User: The target is a tetratricopeptide repeat protein from Clostridium tyrobutyricum.

Target sequence: MNNFDIGKCFFSLGNYQKAINCFKLVPDNFDKYNDSLYFRAFCLVKLNQSREALRILKTLLNAGYMGYNEDFSCFIYNIGFLYCKLGYIKKAYLYMKYALACDNNSLEFIPNMLKVENIVLGIHQNRQL

Starting nanobody, numbered sequentially: QVQLQESGGGVVGPGGSLRLACAFSGRSFSNYMMAWFRQTPGEERDFVAAIPWSGGITSYGDFVEGRFTITRDNAKNTVNLQMNFLKPEDTADYYCAAKNLLLFGSGYSYWGQGTQVTVSS

Here is the predicted structure of the unmutated complex.
Amino acid sequence: MNNFDIGKCFFSLGNYQKAINCFKLVPDNFDKYNDSLYFRAFCLVKLNQSREALRILKTLLNAGYMGYNEDFSCFIYNIGFLYCKLGYIKKAYLYMKYALACDNNSLEFIPNMLKVENIVLGIHQNRQL
Amino acid sequence: QVQLQESGGGVVGPGGSLRLACAFSGRSFSNYMMAWFRQTPGEERDFVAAIPWSGGITSYGDFVEGRFTITRDNAKNTVNLQMNFLKPEDTADYYCAAKNLLLFGSGYSYWGQGTQVTVSS
């Protein structure tokens, strides 16, 4: 098994630090290198290091990464999710809308997108008055 | 989009066995955690079992007590639940569900129509 496959095994076990250590051993000239960065970001989110995870995802976006197994809508949604977690609500909304535009039938994005939309529109706060 | 179809339910006596299957289509199967839930009328859904990727990590509801085994076949896009030593309490509708492992904050977004398991005493 290569270090990318070993890293994914530790990730599925919930051993995120060991998974990161394996993903860091993937050479930058291998076809799985960008996937290894993406999975490192997943591990970092699980370790409550969302700012570093977002930095990795933005680097991948700038490099033209199309998502794991070409799931671009999921990749863009995840950037939006991290912006939301870090308090950048308007950016989160824009990325989540873009993800939904790439995959109109996805039920996976709608719950969190609606929460973010309500914050942007101020609807929930108005009802408290 | 993602579609799930369960099969393999039926009627069996106490102590018997059944093997449920779930066919997955519409997206890349390898990105999804697959799970089984069950529900009796008037009650909330109970977690039965889950399996991410094609790896050795499985999880089970406490009531399973080692009697059920979840497996997946990524080549056939199927998930199975082998149920052994069935009890009348296992009588329920069994649902296959899918969660995108690569989506932050995701839940089980896709569900099948269910397959009935009846354990008559």
């Amino acid at each position: 098994m290569n270090n990318f496959d070993i890293g994914k095994c530790f990730f599925s076990l919930g051993n995120y630090q060991k998974a990161i250590n394996c993903f860091k051993l993937v050479p930058d000239n291998f076809d799985k290198y960008n996937d290894s960065l993406y999975f490192r970001a997943f591990c970092l989110v699980k370790l409550n290091q969302s700012r570093e995870a977002l930095r990795i995802l933005k680097t991948l976006l700038n490099a033209g990464y199309m998502g794991y197994n070409e799931d671009f809508s999921c990749f863009i949604y995840n950037i939006g999710f991290l912006y939301c977690k870090l308090g950048y609500i308007k950016k989160a909304y824009l990325y989540m809308k873009y993800a939904l535009a790439c995959d109109n039938n996805s039920l996976e994005f709608i719950p969190n997108m609606l929460k973010v939309e309500n914050i942007v529109l101020g609807i929930h706060q108005n009802r408290q008055l | 989009q993602v579609q799930l179809q369960e099969s393999g339910g039926g009627v069996v006596g106490p102590g018997g066995s059944l093997r449920l299957a779930c066919a997955f289509s519409g997206r890349s199967f390898s990105n999804y955690m697959m799970a089984w839930f069950r529900q009796t009328p008037g009650e909330e859904r109970d977690f039965v079992a889950a399996i991410p990727w094609s790896g050795g990590i499985t999880s089970y509801g406490d009531f399973v007590e080692g009697r059920f085994t979840i497996t997946r076949d990524n080549a056939k896009n199927t998930v199975n639940l082998q149920m052994n030593f069935l009890k009348p309490e296992d009588t329920a509708d069994y649902y296959c569900a899918a969660k995108n492992l690569l989506l932050f904050g995701s839940g089980y977004s896709y569900w099948g129509q269910g397959t009935q398991v009846t354990v008559s005493s």

Reply: Every structure and outcome here is computed, and no affinity is measured.

User: What does R27→Y + F104→Y do to the nanobody? R27 forms a salt bridge with target D103, and F104, in CDR3, sits among target F42, V45, N78, F81 and L82.

Reply: The calculation disfavors it and finds no reliable pose. Losing the salt bridge could hurt, as could pushing a hydroxyl into a largely hydrophobic pocket.

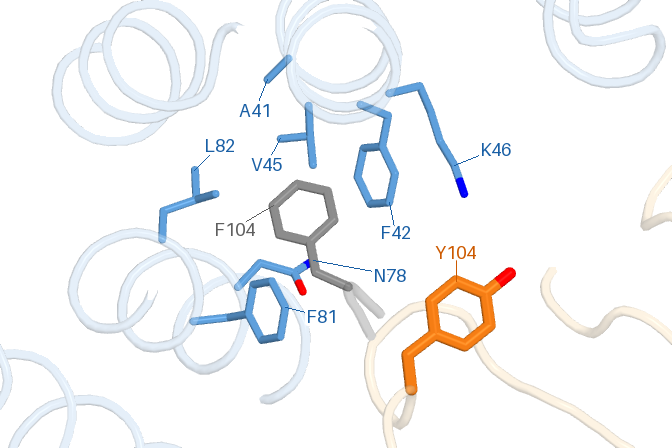
F104→Y overlaid on the starting pose near target F42, V45, F81 and L82, with the old side chain gray, the new orange and the target blue. Only one of the repeated predictions is pictured each time, with dashes for its possible hydrogen bonds; the discussion ignores those that don't recur across predictions.

User: And L102→I + F104→G? L102 rests against target F39, F42 and Y68, while F104 occupies that pocket.

Reply: This variant is disfavored too, with its placement uncertain. Glycine would leave the pocket empty, and isoleucine's branching may fit differently from leucine's.

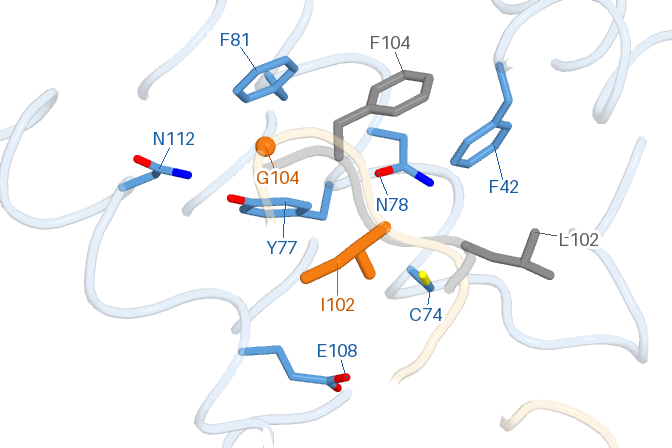
L102→I + F104→G with target F42, Y77, N78 and F81.

User: What about L102→G + Y108→R? L102 has those aromatic neighbors, and nanobody Y108 has no consistent target contact.

Reply: It is strongly disfavored, and no dependable pose emerges. Lost hydrophobic packing at 102 is a plausible cause, though the arginine may contribute.

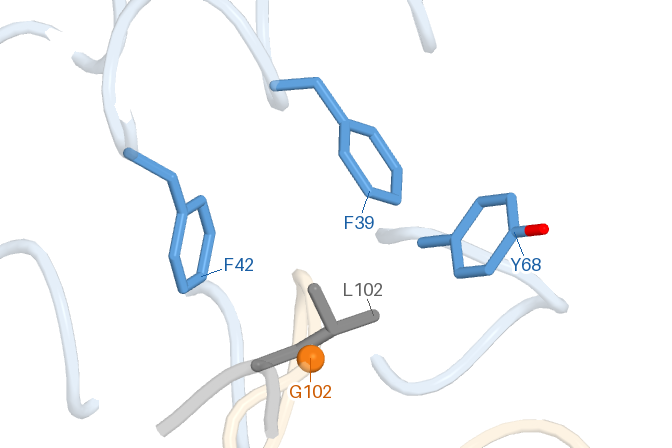
L102→G overlaid on the starting pose, beside target F39, F42 and Y68.

User: How does P52→A + L101→I fare? P52, in CDR2, has no lasting target contact, and L101 only grazes target F42.

Reply: The calculation is indifferent, so the starting design remains the current lead. Neither new residue holds a contact, suggesting these peripheral positions tolerate modest changes.

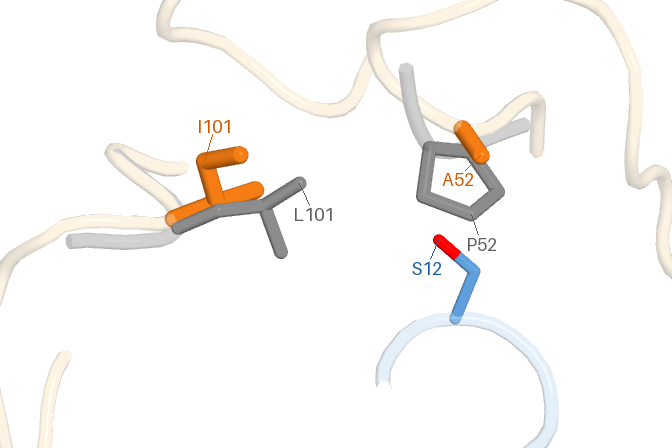
P52→A + L101→I with target S12.

User: Next is S28→G + I57→V + G105→R. S28 brushes target N69, I57 leans on target L13, and G105 skims target F81 and N112.

Reply: The result is essentially unchanged, and the edits are dropped. G28 makes no stable contact, V57 keeps L13, and R105 lies against F81. Nanobody L102 loses target F39 and F42, so gains and losses may cancel.

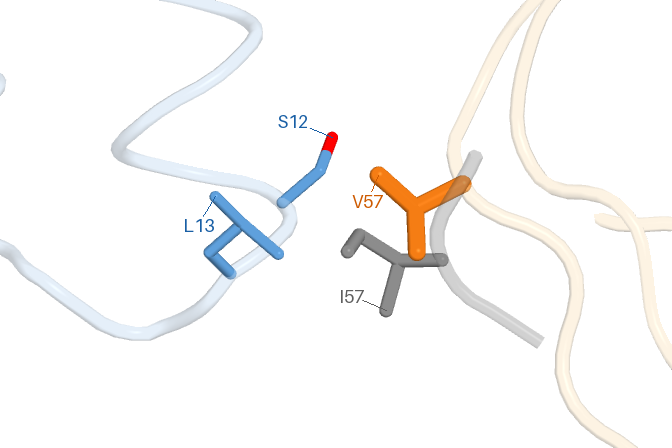
I57→V with target S12 and L13.

User: What of I57→V + L103→A + F104→L? I57 touches target L13, L103 meets target C74, Y77, E108 and F109, and F104 fills the pocket around target F42 and F81.

Reply: The calculation strongly favors this variant, which becomes the current lead. V57 retains L13, and A103 keeps only E108. L104 preserves the pocket contacts and its backbone hydrogen bond to target N78, adding another to Y77. Smaller side chains may let CDR3 seat better, but no single edit can be credited.

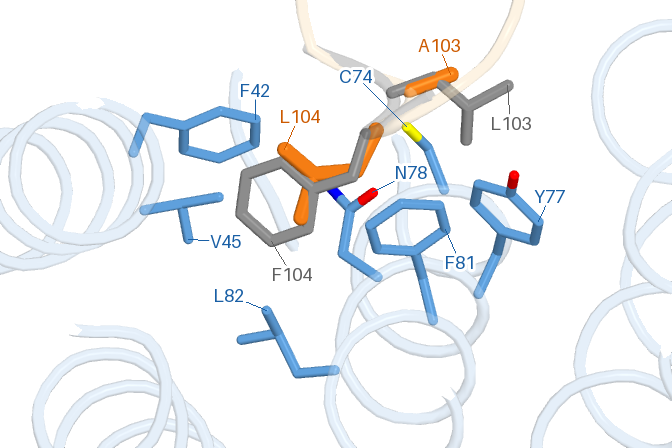
L103→A + F104→L with target F42, C74, Y77, N78 and F81.

User: From there, L104→N + S109→L? L104 occupies the pocket, and S109 lies against target L107 and E108.

Reply: That pair is heavily disfavored, with no trustworthy pose. Asparagine is close to leucine in size, but its polar amide probably suits the greasy pocket poorly. Added bulk at 109 could also matter.

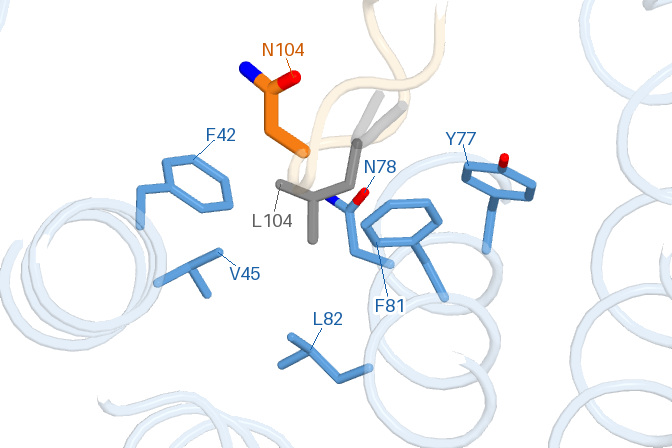
L104→N with target F42, V45, F81 and L82.

User: How about S28→T + N100→R? S28 hardly reaches target N69, while N100, in CDR3, hydrogen-bonds to target D71 and E108.

Reply: Favored by the calculation, both edits enter the current lead. R100 forms salt bridges with target D71, D103 and E108, hydrogen-bonds to target S73 and S106, and contacts C74. T28 has no persistent contact, so a long, positive side chain reaching into this acidic patch is the likelier explanation.

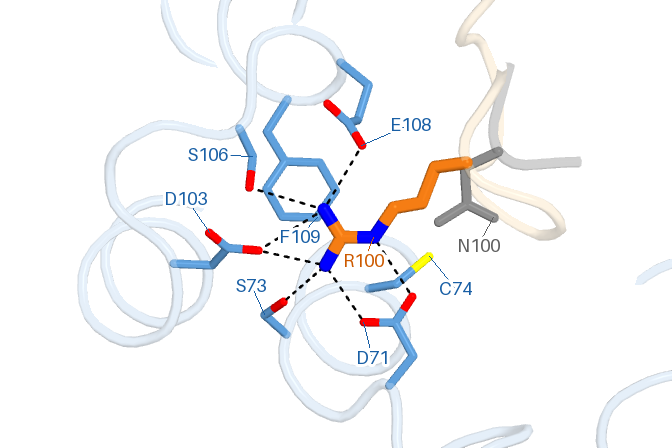
N100→R with target D71, S73, D103, S106 and E108.

User: What happens with R100→S + Y110→L? R100 engages that acidic patch, and Y110 packs against and hydrogen-bonds to target L107 and E108.

Reply: The calculation disfavors it sharply. S100 offers only a backbone hydrogen bond to E108, and L110 merely touches E108. Both edits remove polar interactions, so either could account for the drop.

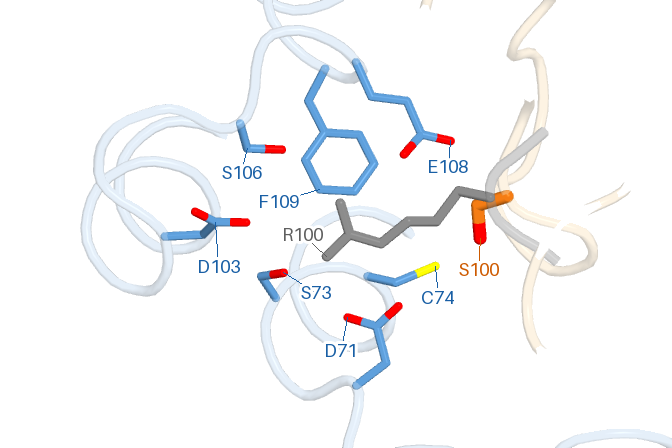
R100→S with target D71, D103 and E108.

User: And K99→E + R100→N + S109→A? K99 has no regular target contact, R100 holds the salt bridges, and S109 adjoins target L107 and E108.

Reply: This is disfavored by a wide margin. A109 keeps its neighbors and E99 stays out of contact, but N100 manages only a hydrogen bond to E108. Replacing positive charges with neutral and negative groups probably works against this acidic surface.

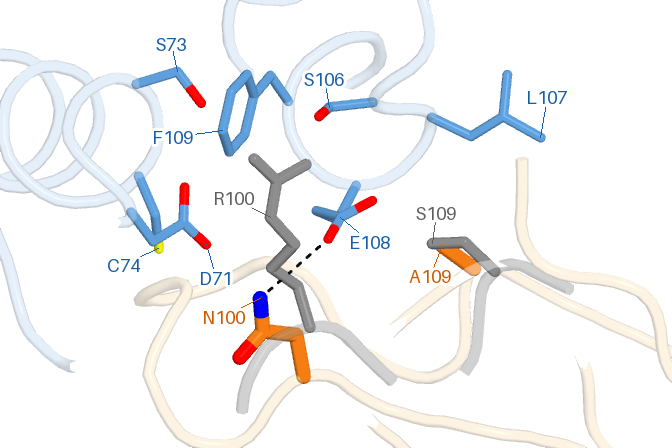
R100→N + S109→A with target D71, L107 and E108.

User: What about R27→K + L104→R? R27 pairs with target D103, and L104 sits in the hydrophobic pocket.

Reply: The variant is strongly disfavored, and its pose is unresolved. Lysine preserves the charge at 27, so the cost of burying arginine at 104 seems the likelier problem.

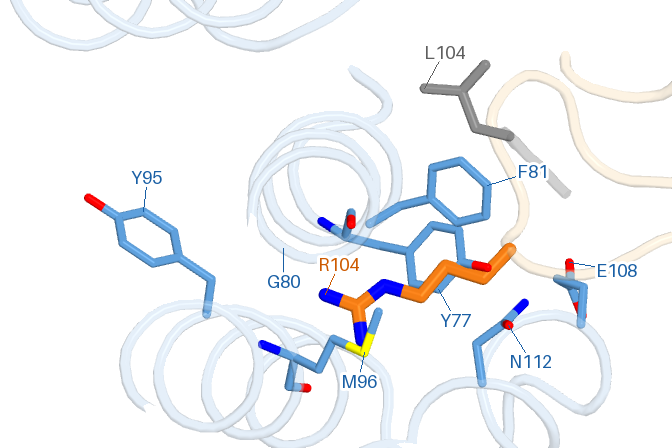
L104→R overlaid on the current lead's pose, with target Y77, F81, Y95 and E108.

User: Consider N31→Y + S109→T. N31, in CDR1, touches target D71, and S109 contacts target L107 and E108.

Reply: The calculation favors it, making this the current lead. Y31 spreads across target N69, E70 and D71 and hydrogen-bonds to the E70 backbone, while T109 keeps serine's contacts. The ring's broader coverage of this loop may explain the gain, though threonine could share in it.

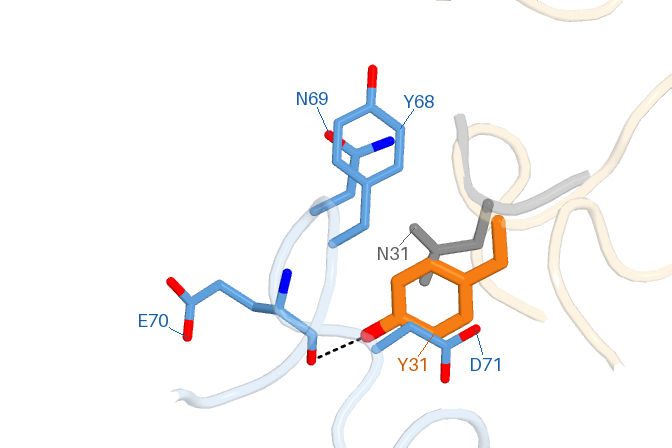
N31→Y with target Y68, N69, E70 and D71.

User: How does P52→N + L104→F do? P52 now just reaches target S12, and L104 fills the pocket.

Reply: It is heavily disfavored. N52 still grazes S12, and F104 keeps the pocket contacts and adds target L57. Elsewhere, nanobody S30 and Y31 lose some hold on target N69 and E70. The local contacts don't explain the drop; the larger ring or the loss of proline may shift the fit.

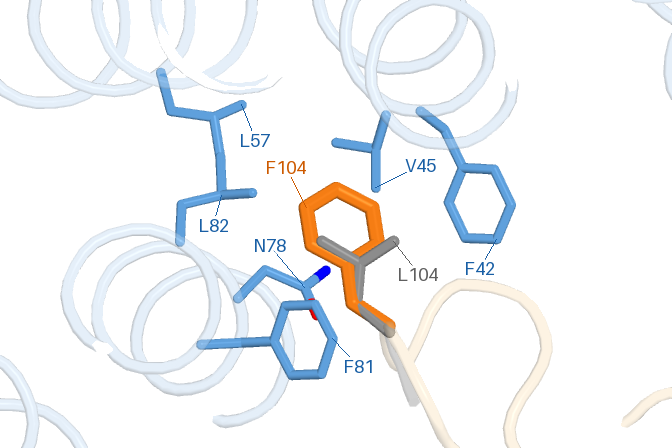
L104→F with target F42, V45, L57, F81 and L82.

User: What about Y31→N + R100→N? Y31 covers target N69 through D71, and R100 sits in the acidic patch.

Reply: The calculation strongly disfavors this double reversion. N31 hydrogen-bonds to target N69 and the Y68 backbone, and N100 to target D71 and E108. These bonds apparently cannot replace the ring's packing and the salt bridges together.

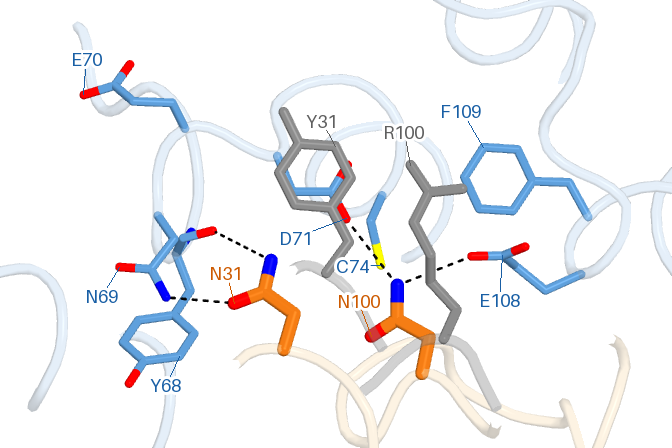
Y31→N + R100→N with target N69, E70, D71 and E108.

User: And P52→H + L102→Y? P52 skims target S12, and L102 nestles among target F11, Y38, F39, F42 and Y68.

Reply: This variant is also disfavored by a large margin. H52 holds no contact, Y102 loses Y38, and nanobody W53 loses target K8. A rigid ring may crowd the aromatic cluster, or histidine may disturb CDR2.

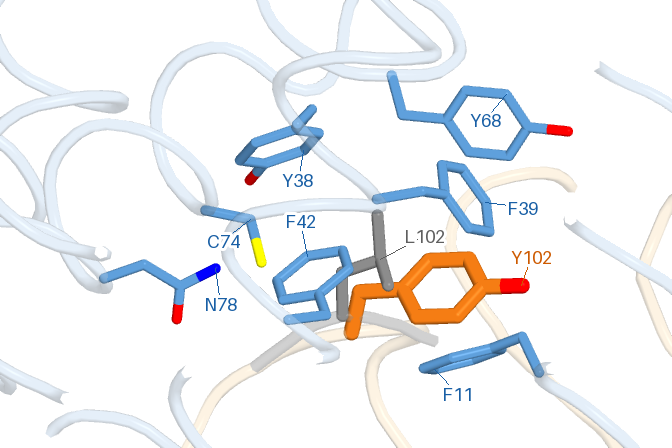
L102→Y with target F11, Y38, F39, F42 and Y68.

User: What does L102→M + S106→N do? L102 sits in that cluster, and nanobody S106 lightly touches target E108.

Reply: The calculation shows no clear preference, so the current lead stands. M102 keeps the aromatic contacts except F11, and N106 hydrogen-bonds to the E108 backbone, while nanobody A103 and L104 lose contacts with target Y77. Flexible, hydrophobic methionine seems a reasonable substitute for leucine.

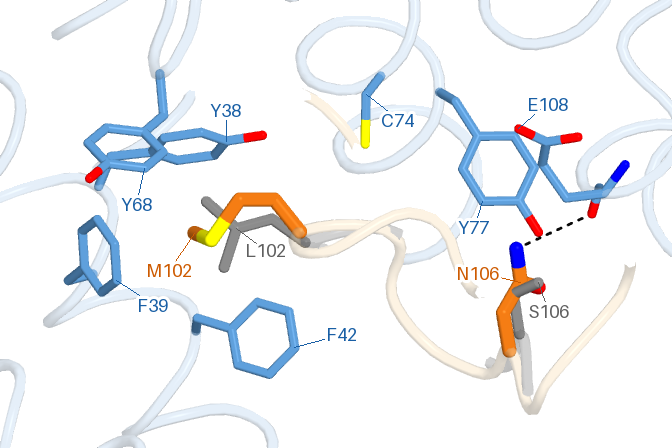
L102→M + S106→N with target Y38, F39, F42, Y68 and E108.

User: Which design is best overall, and what does this target want?

Reply: The best carries S28→T + N31→Y + I57→V + N100→R + L103→A + F104→L + S109→T. It is strongly favored over the start, with a confidently predicted interface.

Final sequence: QVQLQESGGGVVGPGGSLRLACAFSGRTFSYYMMAWFRQTPGEERDFVAAIPWSGGVTSYGDFVEGRFTITRDNAKNTVNLQMNFLKPEDTADYYCAAKRLLALGSGYTYWGQGTQVTVSS

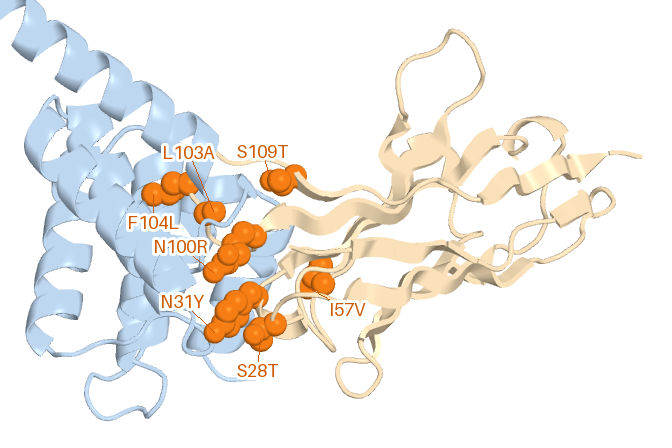
The final complex, with the target pale blue, the nanobody pale orange and the changed side chains as orange spheres.

The predictions favor an interface carried by CDR3. They prefer leucine at 104 for the target's F42, V45, F81 and L82 pocket, leucine or methionine at 102 for its aromatic cluster, and a small alanine between them, with the loop's backbone bonded to target Y77 and N78. They favor arginine at 100 facing target D71, D103 and E108, supported by nanobody R27 and Y110, and tyrosine at 31 over the target's N69 to D71 loop.

Since edits always come in groups, these preferences are inferences. They argue against glycine or tyrosine at 102, against glycine or polar, charged or aromatic side chains at 104, and against giving up the positive charge at 100.